**Interviewer:** The target is a pyridoxamine 5'-phosphate oxidase N-terminal domain-containing protein, or possibly one domain of it, and the binder is a 78-residue minibinder.

The target sequence is: MAESKNEIVENTIENLHETVHTIILSTITEAGEVDTSYSPYFFDGNDYYILISDLAPHGQNIKANPKISFLIIDDECNTKNIYARRRLSFHATTAIIARDSELFDTVIDRLAKRVSKMVYMLAEMKDFNLYKISPTVGRLVLGFGKTYIVDHLNNLITPVDEDYVANQKSEQMSKQ

The starting binder is: NDPPSEDGISESELIALYLDALIAALASGNLTVAQTYEFFDSFFRVLGKSGLFDGDAARAQRRERPDLAARVERVLRQ

Co-folded model of the target and the binder:
């Protein structure tokens, strides 16, 4: 039986989470510049979580401005056509997770099991903070002509096709 | 030169990375001097409790506080 577009989107995102264990972050400096960095992550079905140091620029940036974007992208060695790398991106906001909360302990355990026992050590260091990343709307690319707008739960909202492009142009003209 | 952990980083490499991060944060104004020393002391306590390494590099680096003090003084003179 053929998979629906919803099933293709959900399965692809699940596979990305299984095979790509880091996210690439875009964060905003206090001066308004854009920094690029990365972090290991854990996704619980709703939100992403990262454990990062305030000594590093991305930790400083997130404290100053919680708006970020992020990218999960296949390794180049797994990509046949470099212009069509499989990838998922989101706009998102961040919030710090209190160290004395049950959520902190739960996420640290899940992140350590996903990444490394080193996570337990890092979580006890004073400069490391656990951040929840709450995605809003995202974009999944499977290949040429296979782009999808997805929601914060990684469900398909709409494919990016000729109808989508036409609607966007009409909407832009009506706002003038 | 200690052997790397299962994660591919040695205790000496981790210590060096953390000390460099402390100095960079001090130099950029993101840490005070007091915070720099507080984080240094906390780091070695956490590292020693972690069980991730045999502690040879940490024991050898116990004297790193004088080196840190010299590095802090160099930053403050600029």
């Amino acid at each position: 039986m053929a998979e629906s577009k919803n099933e293709i989107v959900e399965n692809t995102i699940e596979n990305l989470h299984e095979t790509v264990h880091t996210i690439i972050l875009s964060t905003i400096t206090e001066a308004g510049e854009v920094d690029t960095s990365y972090s290991p992550y854990f996704f619980d079905g709703n939100d992403y979580y990262i454990l990062i140091s305030d000594l590093a620029p991305h930790g400083q940036n997130i404290k100053a401005n919680p708006k970020i974007s992020f990218l999960i992208i296949d390794d180049e060695c797994n990509t046949k056509n470099i212009y069509a790398r499989r990838r998922l991106s989101f706009h998102a906001t961040t919030a710090i997770i209190a160290r004395d909360s049950e959520l902190f302990d739960t996420v640290i355990d899940r992140l350590a099991k996903r990444v490394s026992k080193m996570v337990y050590m890092l979580a006890e260091m004073k400069d490391f903070n656990l951040y929840k990343i709450s995605p809003t709307v995202g974009r999944l690319v499977l290949g040429f002509g296979k782009t999808y707008i997805v929601d914060h739960l990684n469900n398909l909202i709409t494919p990016v096709d000729e109808d989508y492009v036409a609607n966007q142009k009409s909407e832009q003209m009506s706002k003038q | 030169n200690d052997p790397p952990s299962e994660d591919g980083i040695s205790e000496s490499e981790l210590i060096a990375l953390y000390l460099d991060a402390l100095i960079a944060a001090l130099a950029s104004g993101n840490l005070t001097v007091a915070q720099t020393y507080e984080f240094f002391d906390s780091f070695f306590r956490v590292l020693g409790k972690s069980g991730l390494f045999d502690g040879d590099a940490a024991r050898a680096q116990r004297r790193e506080r004088p080196d840190l003090a010299a590095r802090v003084e160099r930053v403050l003179r600029q």

Where do they meet?

**Designer:** At a site combining the target's helical residues Gln60, Lys117, Met118, Met121 and Glu124 with its loop residues Asp54, Leu55, Met125, Lys126 and Asp127. All structures and binding effects here are computed predictions, not measurements.

**Interviewer:** Ser5Asn changes a binder loop residue with no steady target contact. Is this mutant a stronger or weaker binder than the start?

**Designer:** Far weaker, by prediction, and it cannot be placed reliably on the target. The contacts don't explain why. The start remains the reference, meaning the best design so far, on which each mutant is built.

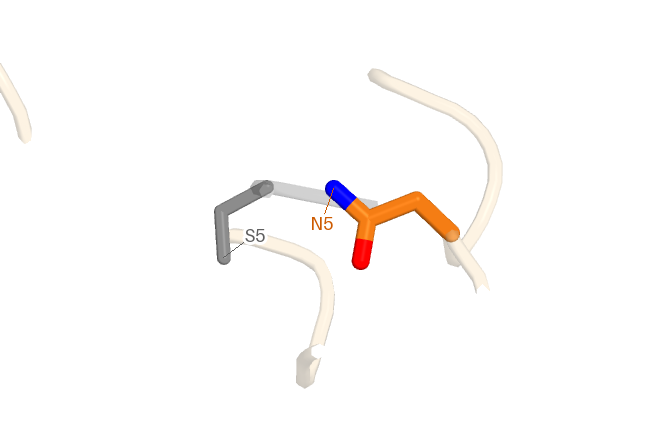
Ser5Asn is laid onto the earlier pose, old side chain gray and new orange, with no target residue (blue in other close-ups) near enough to draw. In every panel, a dashed line is a polar contact in that particular model; the description keeps to bonds found in a majority of the models.

**Interviewer:** In the same loop, Asp7 hydrogen-bonds to target Ser116 and rests against Met118. Is Asp7Leu tighter or looser than the reference?

**Designer:** Much looser in the prediction, with no dependable binding arrangement. Leucine's side chain cannot hydrogen-bond, and this loop position may need a polar group.

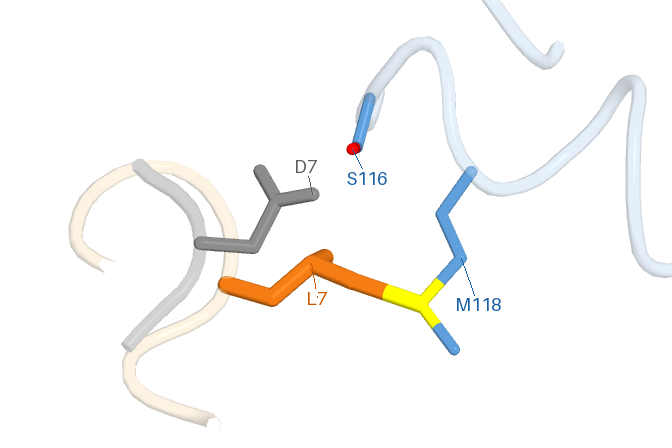
Asp7Leu is shown with target Ser116 and Met118.

**Interviewer:** Val46, in the binder's second helix, touches target Met121, Glu124 and Met125. Would Val46Thr make the complex more or less stable?

**Designer:** Less stable, as modelled. The binder shifts, and Thr46 keeps only Met125. Binder Leu47 reaches target Met121, but Asp7 leaves target Met118, and Ala21 and Leu22 leave target Leu55. Threonine keeps valine's bulk while bringing a hydroxyl, probably a poor match for the methionines.

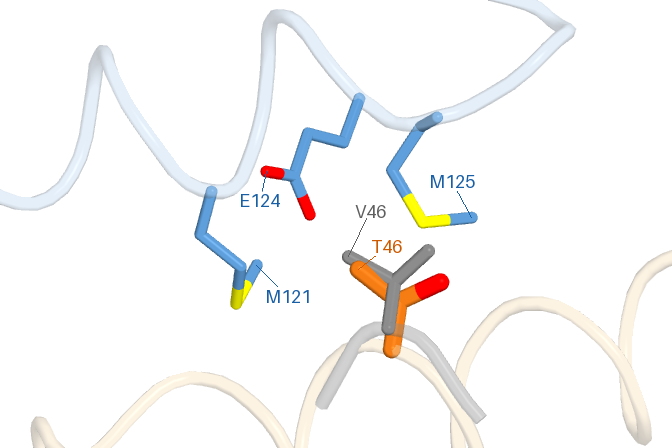
Val46Thr is shown with target Met121, Glu124 and Met125.

**Interviewer:** Leu22, in the binder's first helix, lies against target Leu55. True or false: Leu22Asp and the reference bind about equally?

**Designer:** False; predicted binding is far worse, and the mutant's placement is uncertain. Burying a carboxylate against leucine would cost it its water without supplying a polar partner, which is the likely problem.

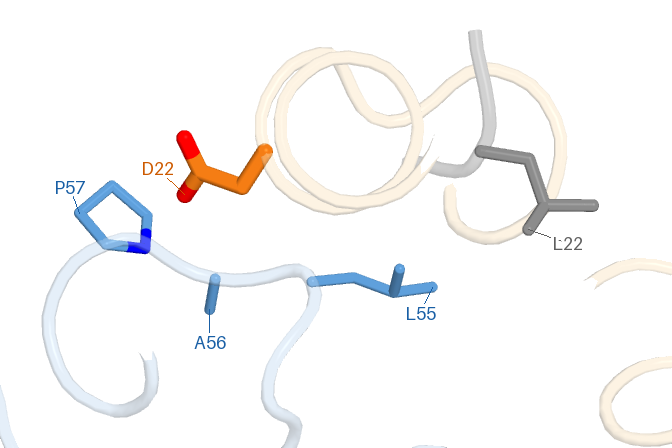
Leu22Asp is laid onto the earlier pose beside target Leu55, Ala56 and Pro57.

**Interviewer:** Asp7Asn alters the binder loop residue that meets target Ser116 and Met118. Stronger or weaker?

**Designer:** Stronger, by prediction, so it becomes the reference. Asn7 keeps both the hydrogen bond and the packing, though binder Arg45 now approaches the similarly charged target Lys126. Taken with the leucine result, this suggests the position suits a polar but uncharged side chain.

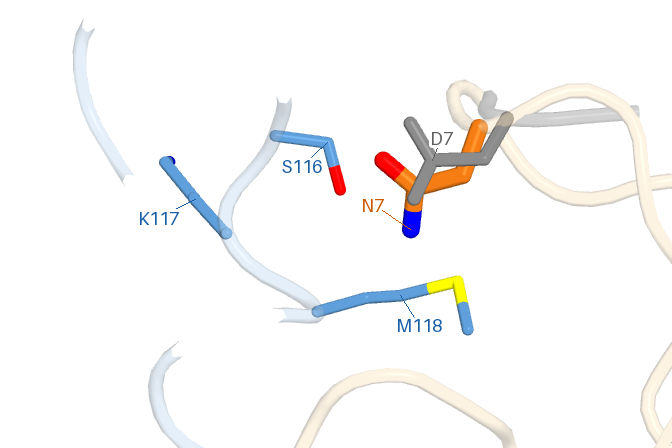
Asp7Asn is shown with target Ser116, Lys117 and Met118.

**Interviewer:** Its loop neighbor Glu6 just grazes target Lys117. Is Glu6Arg tighter or looser?

**Designer:** Neither; predicted affinity roughly matches the reference, so Glu6 stays. Arg6 finds no lasting contact, and binder Asn7 stops leaning on target Met118. Since reversing the charge changes so little, any attraction to Lys117 is probably minor.

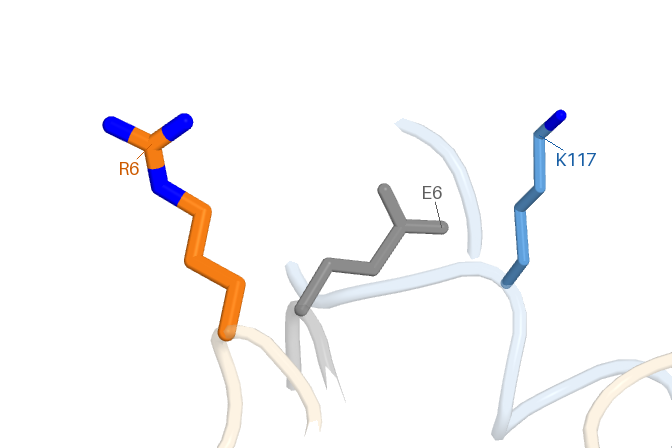
Glu6Arg is shown with target Lys117.

**Interviewer:** Ser50, in the binder's second helix, sits against target Met121. With Ser50Thr, is the complex more or less stable?

**Designer:** Less stable, as computed. Thr50 still touches Met121, and binder Arg45 even moves away from target Lys126, so the contacts offer no clear cause. The extra methyl may crowd the site, or threonine's branching may suit the helix poorly.

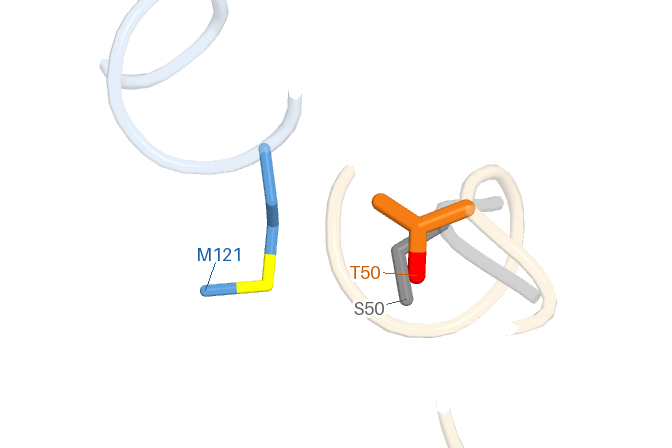
Ser50Thr is shown with target Met121.

**Interviewer:** Binder loop residue Asn30 both touches and hydrogen-bonds to target Gln60. True or false: Asn30Thr binds about as well as the reference?

**Designer:** False; it is predicted to bind better and is carried forward with Asp7Asn. Thr30 rests on Gln60 without the hydrogen bond. Binder Asn7 loses its contacts with target Ser116 and Met118, while binder Arg45 is no longer near target Lys126. Less repulsion or a better loop shape might help, but the contacts don't settle it.

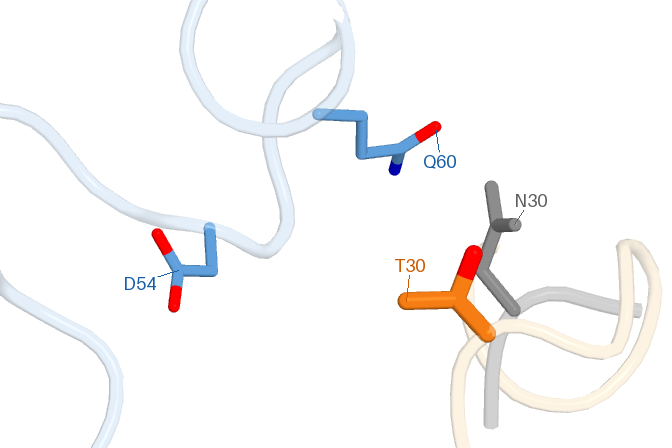
Asn30Thr is shown with target Asp54 and Gln60.

**Interviewer:** Val46Ala shortens the binder side chain facing target Met121, Glu124 and Met125. Stronger or weaker?

**Designer:** Stronger in the prediction, making this mutant the reference. Ala46 keeps Met121 and Glu124. Binder Phe43 and Leu47 now reach target Met121, and binder Ser42 hydrogen-bonds to the backbone of target Lys126, although binder Ile9 leaves target Met118. Alanine is small, nonpolar and favors helices, so it plausibly lets the second helix settle in as threonine could not.

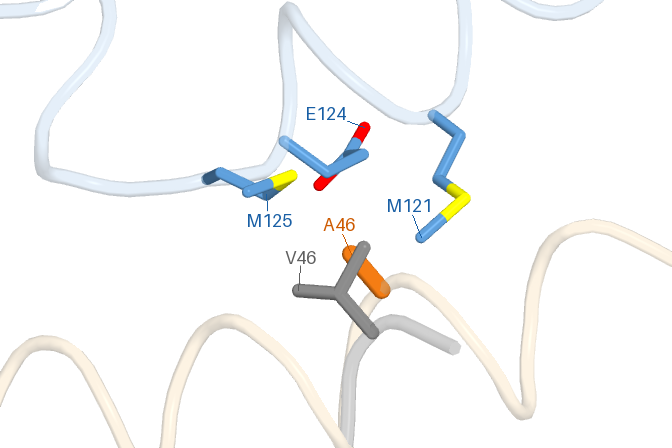
Val46Ala is shown with target Met121, Glu124 and Met125.

**Interviewer:** Pro4, in the binder's opening loop, has no consistent target contact. Is Pro4Ile tighter or looser?

**Designer:** Neither; computed affinity is about unchanged, and the reference stands. Ile4 also stays clear of the target, so its hydrophobic surface apparently goes unused.

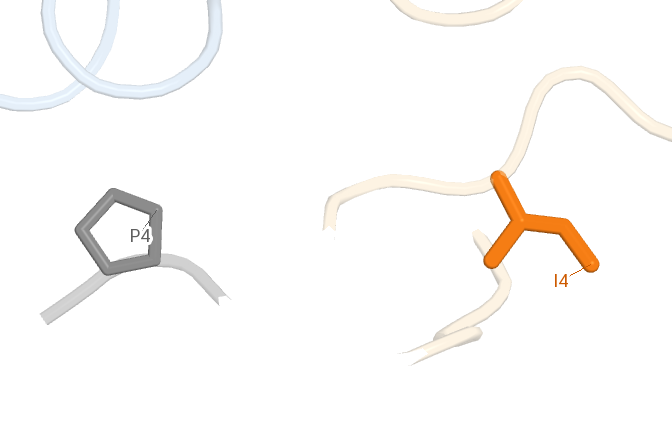
Pro4Ile is shown with the old binder laid onto the new pose and no target residue close enough to draw.

**Interviewer:** Binder Pro3 likewise has no regular partner on the target. Would Pro3Ser make the complex more or less stable?

**Designer:** About equally stable, as modelled, and it isn't kept. Ser3 gains no partner either, and any added loop flexibility seems unimportant.

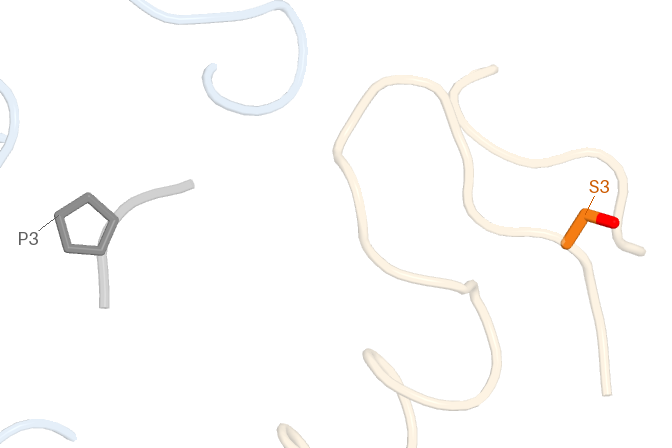
Pro3Ser is shown with the old binder laid onto the new pose and no target residue within drawing range.

**Interviewer:** Binder loop residue Leu52 nestles against target Lys117, Met118 and Met121. True or false: Leu52Trp and the reference bind about equally?

**Designer:** False; it is expected to bind worse. Trp52 retains Lys117 and Met118 but loses Met121, as do binder Leu14, Phe43 and Leu47. Binder Ser42 gains contact with target Met125. The large ring probably props apart the hydrophobic cluster around Met121.

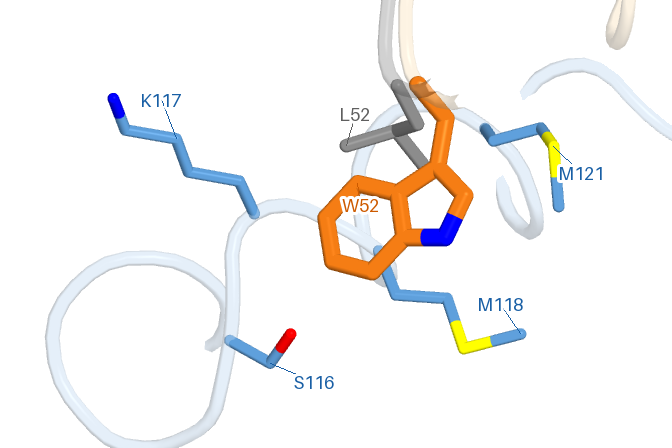
Leu52Trp is shown with target Ser116, Lys117, Met118 and Met121.

**Interviewer:** Ala21, in the binder's first helix, only brushes target Leu55. Is Ala21Tyr stronger or weaker?

**Designer:** Far weaker, by prediction. Tyr21 touches target Ser53 and Leu55, and hydrogen-bonds to Ser53 and the Ala56 backbone. But binder Tyr18 and Leu22 lose Leu55, and binder Thr30 loses target Gln60. The ring seems to make its own contacts by displacing more valuable ones.

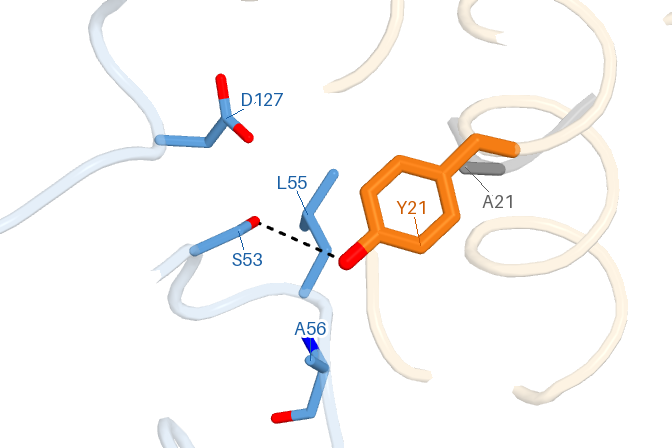
Ala21Tyr is shown with target Ser53, Leu55, Ala56 and Asp127.

**Interviewer:** Phe39, in the binder's second helix, lies against target Leu55, Lys126 and Asp127. Is Phe39Asp tighter or looser?

**Designer:** Much looser, as computed. Asp39 holds no steady contact, and the binder shifts. Its Leu22, Thr30 and Glu38 lose their packing against target Leu55, Gln60 and Lys126, respectively. Removing the ring likely leaves a gap, and Asp127 may repel the new charge.

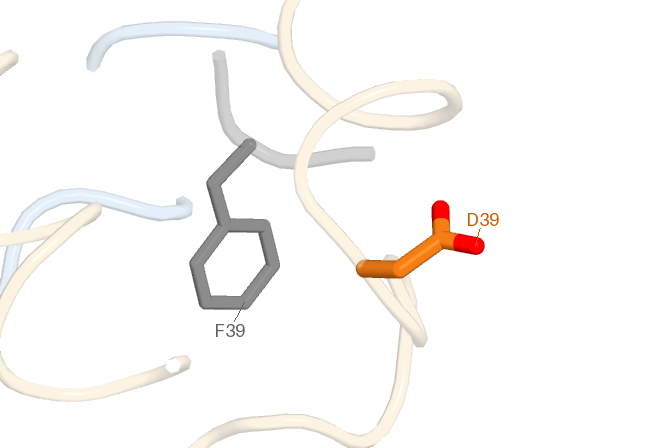
Phe39Asp is shown with the old binder laid onto the new pose and no target residue near enough to appear.

**Interviewer:** If Phe39Ser replaces that same ring beside target Leu55, Lys126 and Asp127, is the complex more or less stable?

**Designer:** Less stable in the prediction, though the drop is smaller than with aspartate. Ser39 hydrogen-bonds to Asp127, but the ring's packing is gone and binder Leu22 loses target Leu55. A neutral hydroxyl presumably avoids repulsion without replacing the buried surface.

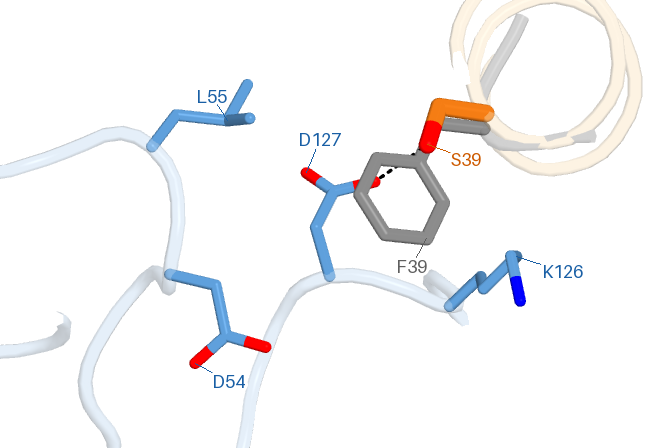
Phe39Ser is shown with target Asp54, Leu55, Lys126 and Asp127.

**Interviewer:** Pro4Val changes a binder loop proline that makes no lasting target contact. True or false: it binds about as well as the reference?

**Designer:** True, the two are predicted to bind about equally, and proline stays. Like isoleucine, valine doesn't engage the target, consistent with a position outside the interface.

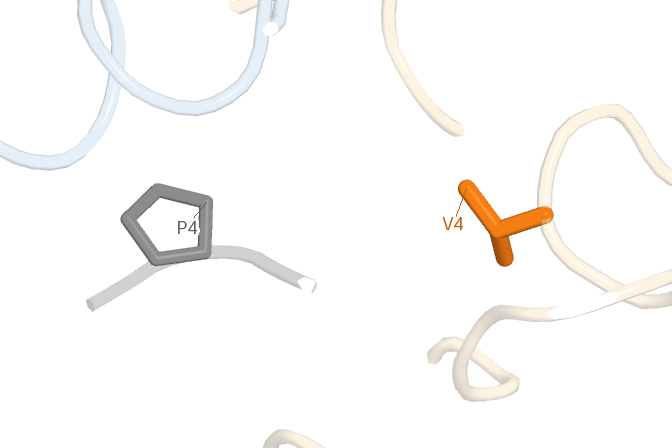
Pro4Val is shown with the old binder laid onto the new pose and no target residue close enough to include.

**Interviewer:** Tyr18, in the binder's first helix, touches target Leu55, Met125 and Asp127 and hydrogen-bonds to that aspartate. Is Tyr18Thr stronger or weaker?

**Designer:** Far weaker, as modelled, with no trustworthy placement on the target. Threonine has a hydroxyl too, but is probably too short to reach Asp127 or bridge Leu55 and Met125.

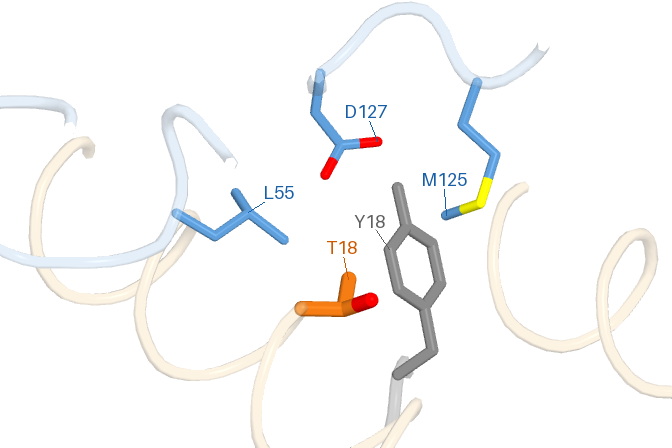
Tyr18Thr is laid onto the earlier pose beside target Leu55, Met125 and Asp127.

**Interviewer:** Glu11, also in the binder's first helix, has no persistent target contact. Is Glu11Gln tighter or looser?

**Designer:** Neither; expected affinity is on par with the reference, which is retained. Gln11 doesn't engage the target either, so this charge appears to matter little.

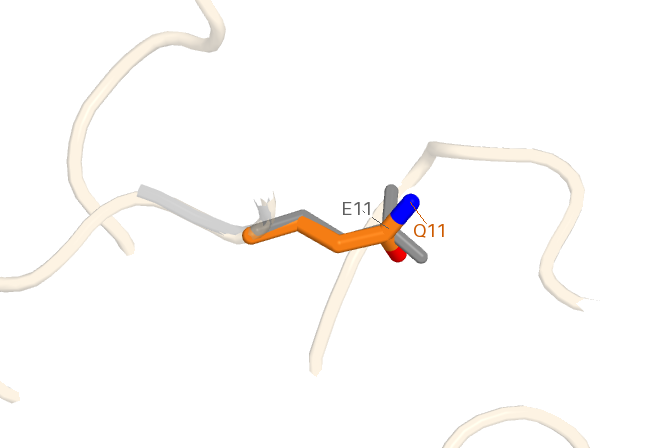
Glu11Gln is shown with no target residue near enough to draw.

**Interviewer:** Which design comes out best overall?

**Designer:** The one carrying Asp7Asn, Asn30Thr and Val46Ala. It is predicted to bind far better than the start, with a confidently modelled interface.

Its sequence is: NDPPSENGISESELIALYLDALIAALASGTLTVAQTYEFFDSFFRALGKSGLFDGDAARAQRRERPDLAARVERVLRQ

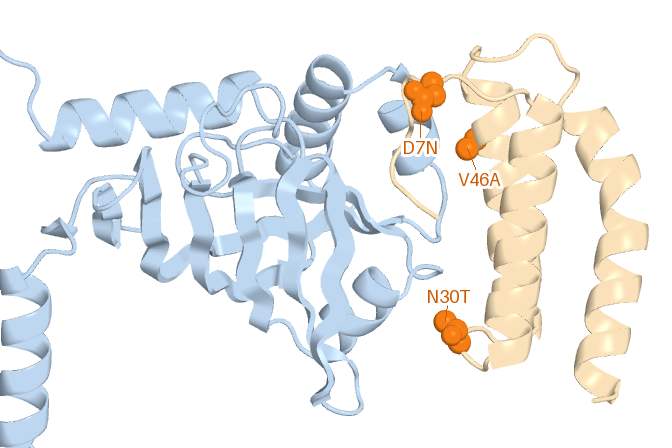
The whole final complex has the target in pale blue and the binder in pale orange, with the Asp7Asn, Asn30Thr and Val46Ala side chains as orange spheres.

**Interviewer:** What does this target want from a binder?

**Designer:** The predictions favor hydrophobic cover over two patches. Target Leu55 is met by binder Tyr18, Leu22, Leu31 and Phe39, with the tyrosine also hydrogen-bonding to target Asp127. Target Met121 is surrounded by binder Leu14, Phe43, Ala46, Leu47, Ser50 and Leu52. Alongside, binder Glu38 and Lys49 form salt bridges with target Lys126 and Glu124, and binder Ser42 bonds to the Lys126 backbone, though no substitution tests those three positions.

Within the binder, the predictions favor keeping the rings at 18 and 39 and the leucines at 22 and 52, with small side chains beside them: alanine at 21 and 46, serine at 50. In the loops they prefer neutral polar residues, asparagine at 7 and threonine at 30, and keeping Ser5, for unclear reasons. The substitutions at 3, 4, 6 and 11 make little difference. They disfavor negative charge against target Leu55, leucine at binder position 7, threonine at 46 or 50, and bulky rings at 21 or 52 that cost neighboring residues their contacts.